# Substitutions in a minibinder against ribonuclease P protein

The starting design is an 86-residue minibinder that lays its first helix and a short strand against the ribonuclease P protein component of Halorhodospira halochloris.

Target sequence: MIARTPGKQGFPREARLLRRASYDQLLRNPEYVARVGGLRALVRENHRGHPRLGIMAPKRHLRRAVDRSRVKRLLRESFRTSVPADLGVDVVVGVTRDINSQSNKAVFRQLRQIWQRIQDRSCRSS

Starting binder sequence: EEHEEEESILEYLPFLLDLIISNEGYDFEFDDDGGSYEIKYDPEYLYKLATNYFKKGLKKKGKASEKAREVFKEIKKAYEEKKKKQ

The predicted pose of the binder on its target:
Amino acid sequence: MIARTPGKQGFPREARLLRRASYDQLLRNPEYVARVGGLRALVRENHRGHPRLGIMAPKRHLRRAVDRSRVKRLLRESFRTSVPADLGVDVVVGVTRDINSQSNKAVFRQLRQIWQRIQDRSCRSS
Amino acid sequence: EEHEEEESILEYLPFLLDLIISNEGYDFEFDDDGGSYEIKYDPEYLYKLATNYFKKGLKKKGKASEKAREVFKEIKKAYEEKKKKQ
Repeated sequence: MIARTPGKQGFPREARLLRRASYDQLLRNPEYVARVGGLRALVRENHRGHPRLGIMAPKRHLRRAVDRSRVKRLLRESFRTSVPADLGVDVVVGVTRDINSQSNKAVFRQLRQIWQRIQDRSCRSS
Repeated sequence: EEHEEEESILEYLPFLLDLIISNEGYDFEFDDDGGSYEIKYDPEYLYKLATNYFKKGLKKKGKASEKAREVFKEIKKAYEEKKKKQ
């Protein structure tokens, strides 16, 4: 029952982010799509035994490069610290219009809700 | 479950709509050695994705089908506008 440290278990670091081809596959055929506040997640189970993250930071909603960089950093940090290292899902998180004015704390709360929904769905899968 | 499937329908179509109306593209992060990449999607490709997904939703019929039809009408309008500008 010892907790495992995320981020170093069982795969190379570059495998934590989606490859472009996998990105296209997820966009074409997501298995689950949810929105929490200013964030939307497209989700698909993978057969890799570890999670992978894709980030879509649209210029339409995040006009300045610093705004896009901030959101990407928050997403990577939350993913690294809150998603179990053995959860076999690919996730693309896209930003909606509402996120740009929200505090880091609010964004982390929304991300935790997204990760929880994904984990809950995964636990129900047989 | 039907609630999960209904939520997915109601969120995926607006996601595709936002991609179609975006003229400026997106920053992406991939699993290579690390930059952001700017990607713009072909509106016709996105419209085909939306059409295919919408047809799948019609076959399953759910409580959200009227709302999904409204969003799909917006998607069609947005695509036609992009097609005219090309």

On that helix, binder Y12 and F15 cover a hydrophobic patch around target L27 and L42. The strand pairs with the target backbone at A57, and acidic binder residues meet the surrounding arginines and lysines. All structures and binding outcomes here are predicted, and none is measured. Each step alters the binder and is compared with the baseline, the best design so far.

## Step 1: E24W and D31E

Binder loop residues E24 and D31 only graze target R60 and L17, respectively. The variant comes out far behind in the prediction and is dropped. It has no reliable pose, so contacts cannot say which substitution matters.

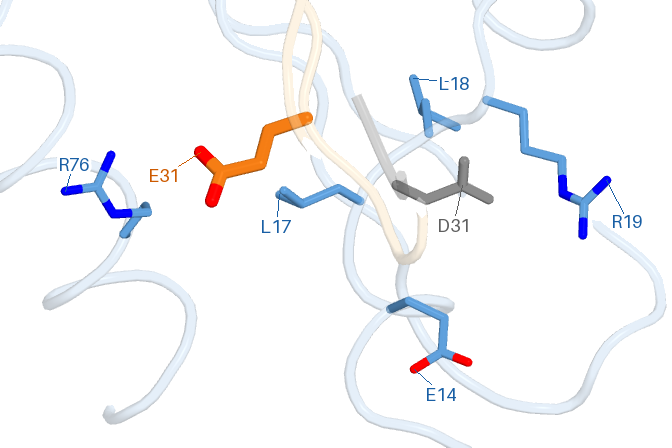
D31E near target L17 and R76, with the variant laid onto the earlier pose (old side chain gray, new orange, target residues blue). In every panel, a dashed line is a polar contact in that particular model; the description keeps to bonds found in a majority of the models.

## Step 2: E29G and Y45F

Binder E29, just past the first strand, forms a salt bridge with target R76 and rests on K72. Y45, in the second helix, lightly brushes target D24 and R28. The pair gives a better predicted binder and becomes the baseline.

The G29 backbone hydrogen-bonds to target Y23, and F45 packs against target R28. Binder F30 leaves target R20 and Y23 for a pocket lined by F11, L53, I55 and L75. Glycine's flexibility may permit this move, though its effect is not isolated.

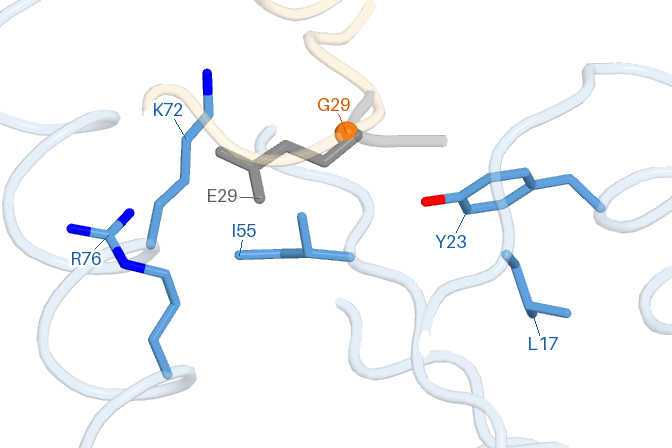
E29G with target Y23, I55, K72 and R76.

## Step 3: E4S and L49I

Binder E4, early in the first helix, pairs with target R121 and R124, while L49, in the second, lies against target L27 and R28. The prediction is essentially level, and the baseline stays. S4 gives up the salt bridges, suggesting they are dispensable, and the similarly hydrophobic I49 keeps leucine's partners.

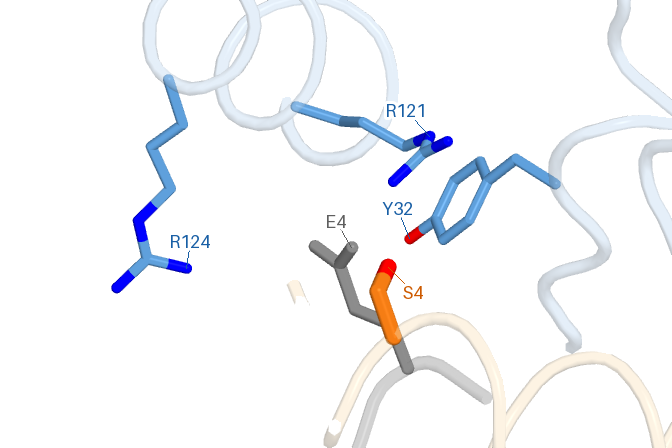
E4S with target Y32, R121 and R124.

## Step 4: I21N and D32P

Binder I21, late in the first helix, leans on target R60, and loop residue D32 forms salt bridges with target R16 and R76. The substitutions are predicted to be tolerated, without displacing the baseline. The N21 backbone hydrogen-bonds to R60. P32 makes no lasting contact, but binder D31 switches to target R16, perhaps compensating.

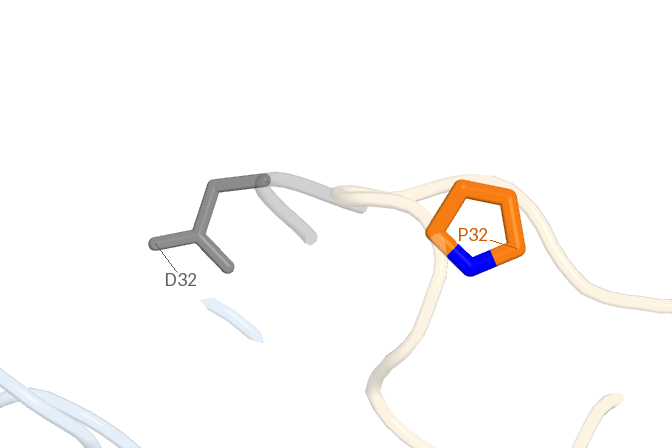
D32P, with the old binder laid onto the new pose and no target residue near enough to draw.

## Step 5: E7R and S36P

Binder E7, on the first helix, pairs with target R117, and loop residue S36 hydrogen-bonds to target K72. This variant is predicted to bind more weakly and is set aside. R7 finds no stable partner, and P36 loses the hydrogen bond. An added positive charge probably suits this basic surface poorly, though proline may also contribute.

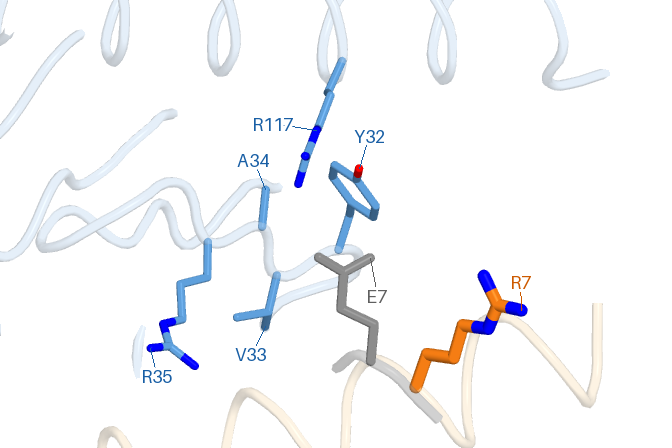
E7R with target Y32, V33, R35 and R117.

## Step 6: F30Y and Y41K

Binder F30 fills its pocket, while loop residue Y41 touches target R20 and L27 and hydrogen-bonds to D24. The result is inferior by the score, so neither is kept.

Y30 hydrogen-bonds to the target L53 backbone but loses K72, L75 and R76. K41 pairs with target D24, yet sits near the like-charged R20. Either the hydroxyl's repositioning of the ring or the repulsion could be responsible.

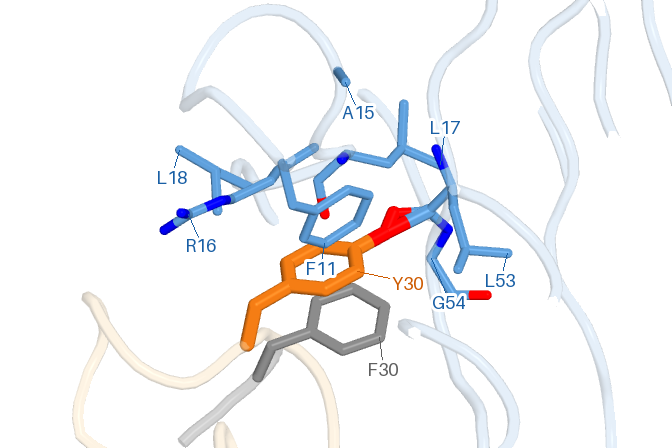
F30Y with target F11, R16, L18 and L53.

## Step 7: F15D and S36Y

Binder F15 packs against target L27, R40, L42 and M56, and S36 bonds to target K72. The substitutions are predicted to be severely damaging, and the baseline stands.

D15 gains a salt bridge to target R40 but abandons the hydrophobic patch, while Y36 scarcely reaches K72. The pose shifts, and binder E4 and E7 lose their salt bridges. Replacing a central aromatic ring with a charge is the likelier cause.

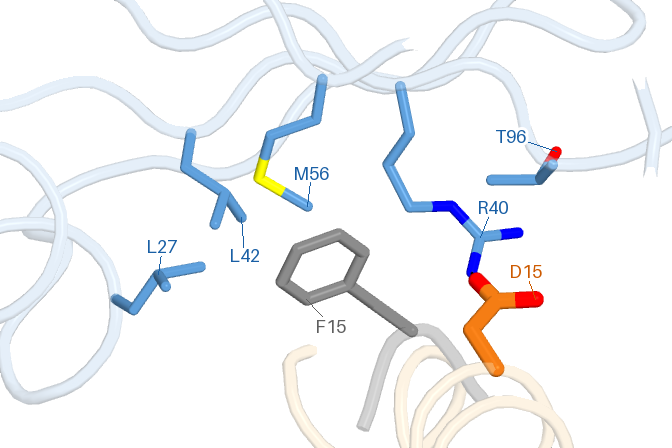
F15D with target L27, R40, L42 and M56.

## Step 8: E11N and F28V

Binder E11, on the first helix, forms salt bridges with target R35 and R40. Strand residue F28 lies on target Y23 and M56. The variant comes out ahead in the prediction and is the new baseline.

N11 trades the salt bridges for a hydrogen bond to the target V33 backbone, and V28 retains Y23. Binder Y37 also gains a hold on target L18. An amide suits an exposed strand edge and valine favors strands, so either may help.

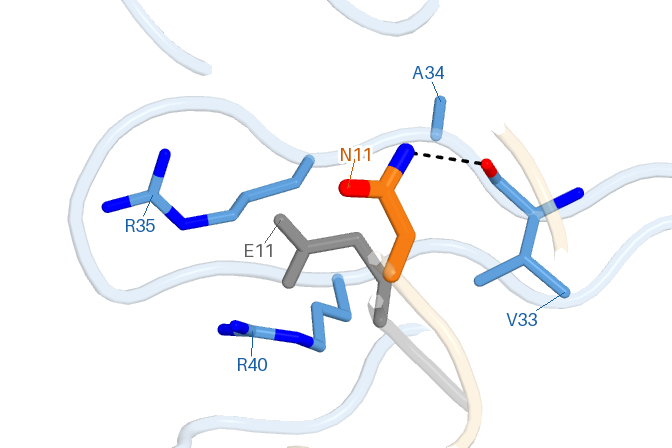
E11N with target V33, A34, R35 and R40.

## Step 9: H3E and D27G

Binder H3, near the N-terminus, has no persistent contact. D27 pairs backbones with target A57 and forms salt bridges with R68 and K72. A poorer predicted binder results and is discarded. E3 stays free, while G27 loses the strand pairing and the salt bridges, making it the probable cause.

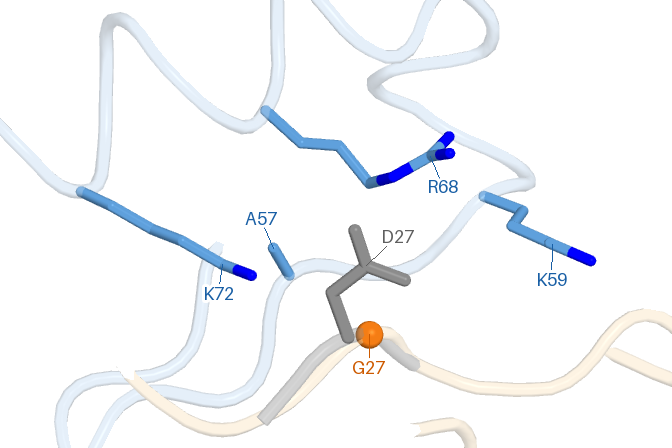
D27G with target A57, K59, R68 and K72.

## Step 10: P14E and D18E

On the binder's first helix, P14 skims target R40, and D18 hydrogen-bonds to target H61 and touches T96. Predicted binding is about unchanged, so the baseline remains. E18 keeps the H61 bond, and E14 adds a salt bridge to R40 with no evident net benefit.

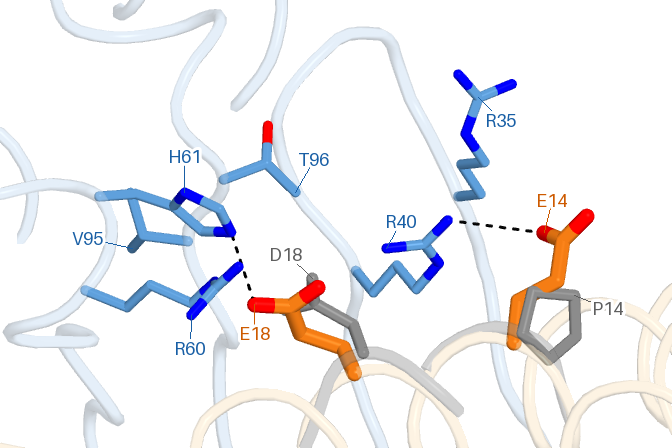
D18E and P14E with target R40, H61 and T96.

## Step 11: E38D and L49K

Binder E38, on the second strand, pairs with target K59, and L49 covers target L27 and R28. The variant falls behind in the prediction and is not kept. D38 preserves the salt bridge, but K49 loses L27 and brings a positive charge beside R28. Since isoleucine is tolerated here, that charge is the likelier problem.

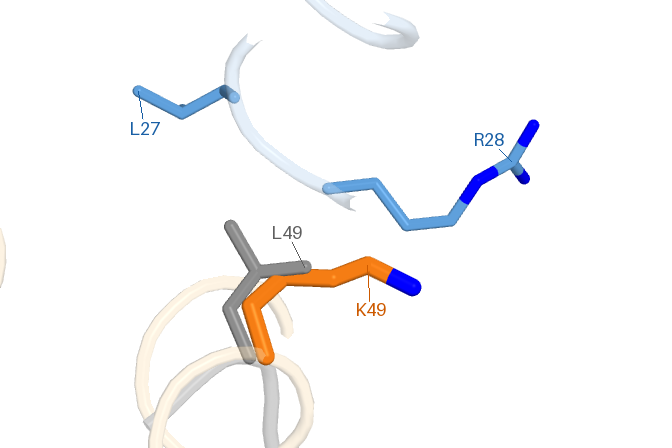
L49K with target L27 and R28.

## Step 12: E7R and Y12K

Binder E7 now only brushes target Y32, V33 and R117. Y12 hydrogen-bonds to the target L27 backbone and packs against L27, P30, V33 and L42. The pair is predicted to weaken binding and is rejected.

R7 again has no partner. K12 bonds to the target P30 backbone but loses L27 and L42, and binder S8 and N11 release the target V33 backbone. Lost packing and added positive charge may both count.

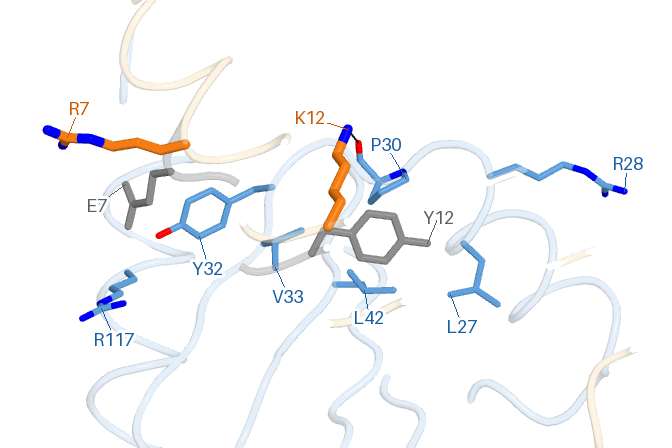
Y12K and E7R with target L27, P30, V33, L42 and R117.

## Step 13: Y12S and K40R

Binder Y12 holds the same patch, while loop residue K40 hardly reaches target R20. By the score this variant is inferior, leaving the baseline in place. Binder R40 makes a backbone hydrogen bond to target R20, but S12 only grazes target V33 and L42. Binder F15 also loses L42, so serine seems too small to support the patch.

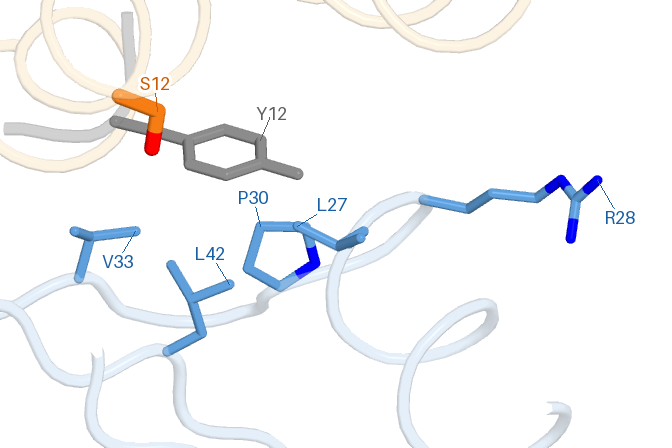
Y12S with target L27, P30, V33 and L42.

## Step 14: F30G and Y37R

Binder F30 occupies its pocket, and Y37, on the second strand, hydrogen-bonds to the backbone of target L18 and R20. The substitutions are predicted to be damaging and are dropped. G30 leaves the pocket empty and R37 makes no steady contact, and either loss could explain the result.

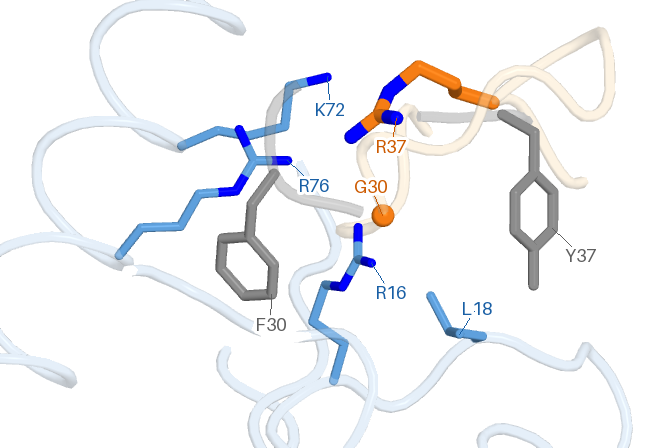
F30G and Y37R with target R16, L18, K72 and R76, the old binder laid onto the new pose.

## Step 15: E1Q and S8N

Binder E1 makes no lasting contact, and helix residue S8 hydrogen-bonds to the target V33 backbone. The prediction hardly moves, and the baseline is retained. Q1 stays free, while N8 keeps the bond and also reaches the target E31 backbone. Either small polar side chain appears adequate.

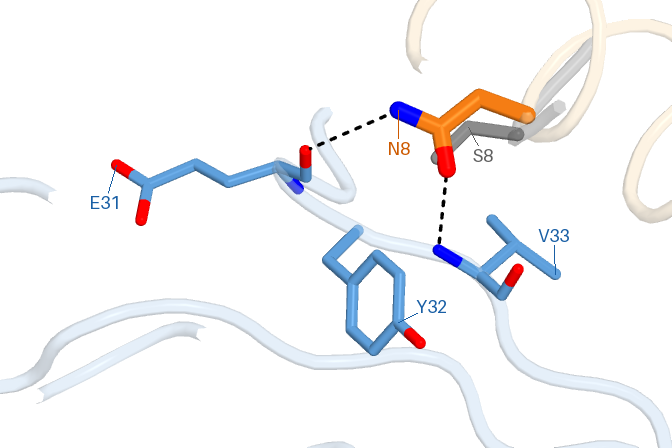
S8N with target E31, Y32 and V33.

## Step 16: D31E and Y37H

Binder D31 now hydrogen-bonds to target S69 and pairs with K72, while Y37 holds the backbone of target L18 and R20. This is a poorer predicted binder, and it is set aside. Neither E31 nor H37 keeps a steady contact. Reach may matter at both sites, with glutamate too long and histidine too short.

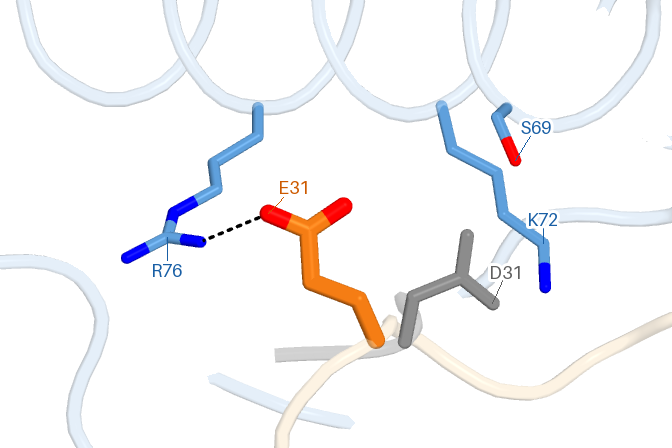
D31E with target S69, K72 and R76.

## Step 17: Y12H and L19M

Binder Y12 spans target L27, P30, V33 and L42, and L19, further along the helix, touches target M56. The variant is predicted to bind more tightly and becomes the baseline.

H12 preserves tyrosine's packing and its hydrogen bond to the L27 backbone, which lysine and serine do not. M19 packs against target L27 instead of M56. The contacts do not clearly explain the gain.

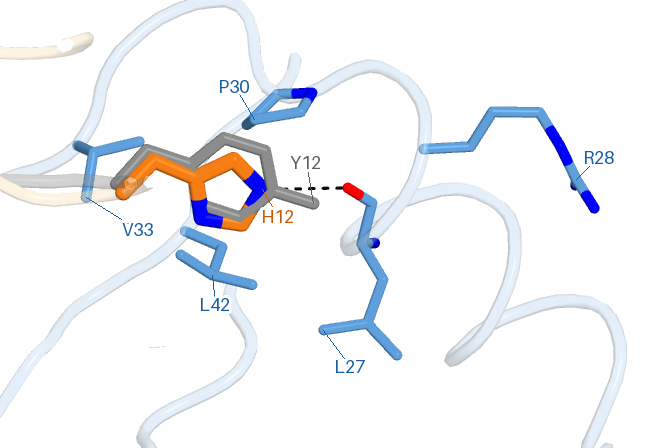
Y12H with target L27, P30, V33 and L42.

## The final design

The best design carries E11N, Y12H, L19M, F28V, E29G and Y45F. It comes out far ahead of the start in the prediction, with a confidently modelled interface.

Final binder sequence: EEHEEEESILNHLPFLLDMIISNEGYDVGFDDDGGSYEIKYDPEFLYKLATNYFKKGLKKKGKASEKAREVFKEIKKAYEEKKKKQ

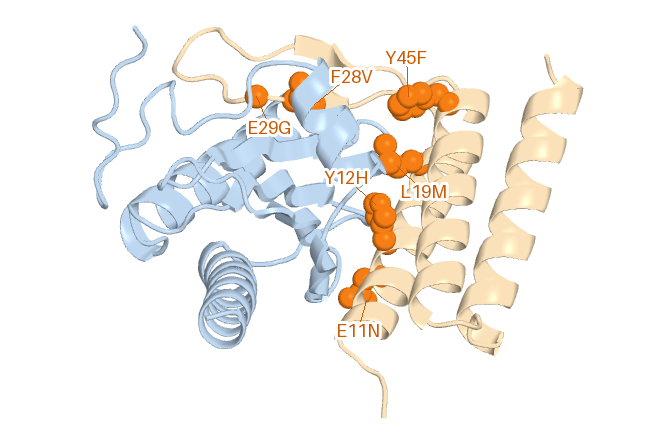
The final complex, with the target pale blue, the binder pale orange and side chains that differ from the start as orange spheres.

## What this target wants

Because substitutions come in pairs, individual preferences are inferences. The predictions favor rings on the hydrophobic patch around target L27 and L42: phenylalanine at binder 15, and a hydrogen-bonding histidine or tyrosine at 12. They also favor phenylalanine at binder 30 in the pocket by target I55 and L75, with glycine before it, and leucine or isoleucine at 49.

Among polar contacts, they favor aspartates at binder 27 and 31 facing target R68 and K72, tyrosine at 37 reaching the target L18 and R20 backbone, and small polar residues at 8 and 11 beside target V33. Salt bridges from binder 4, 14 and 32 appear optional. The predictions argue against stripping the rings from 12, 15 or 30, and against new positive charges at 7, 12, 37, 41 or 49 on this arginine-rich target.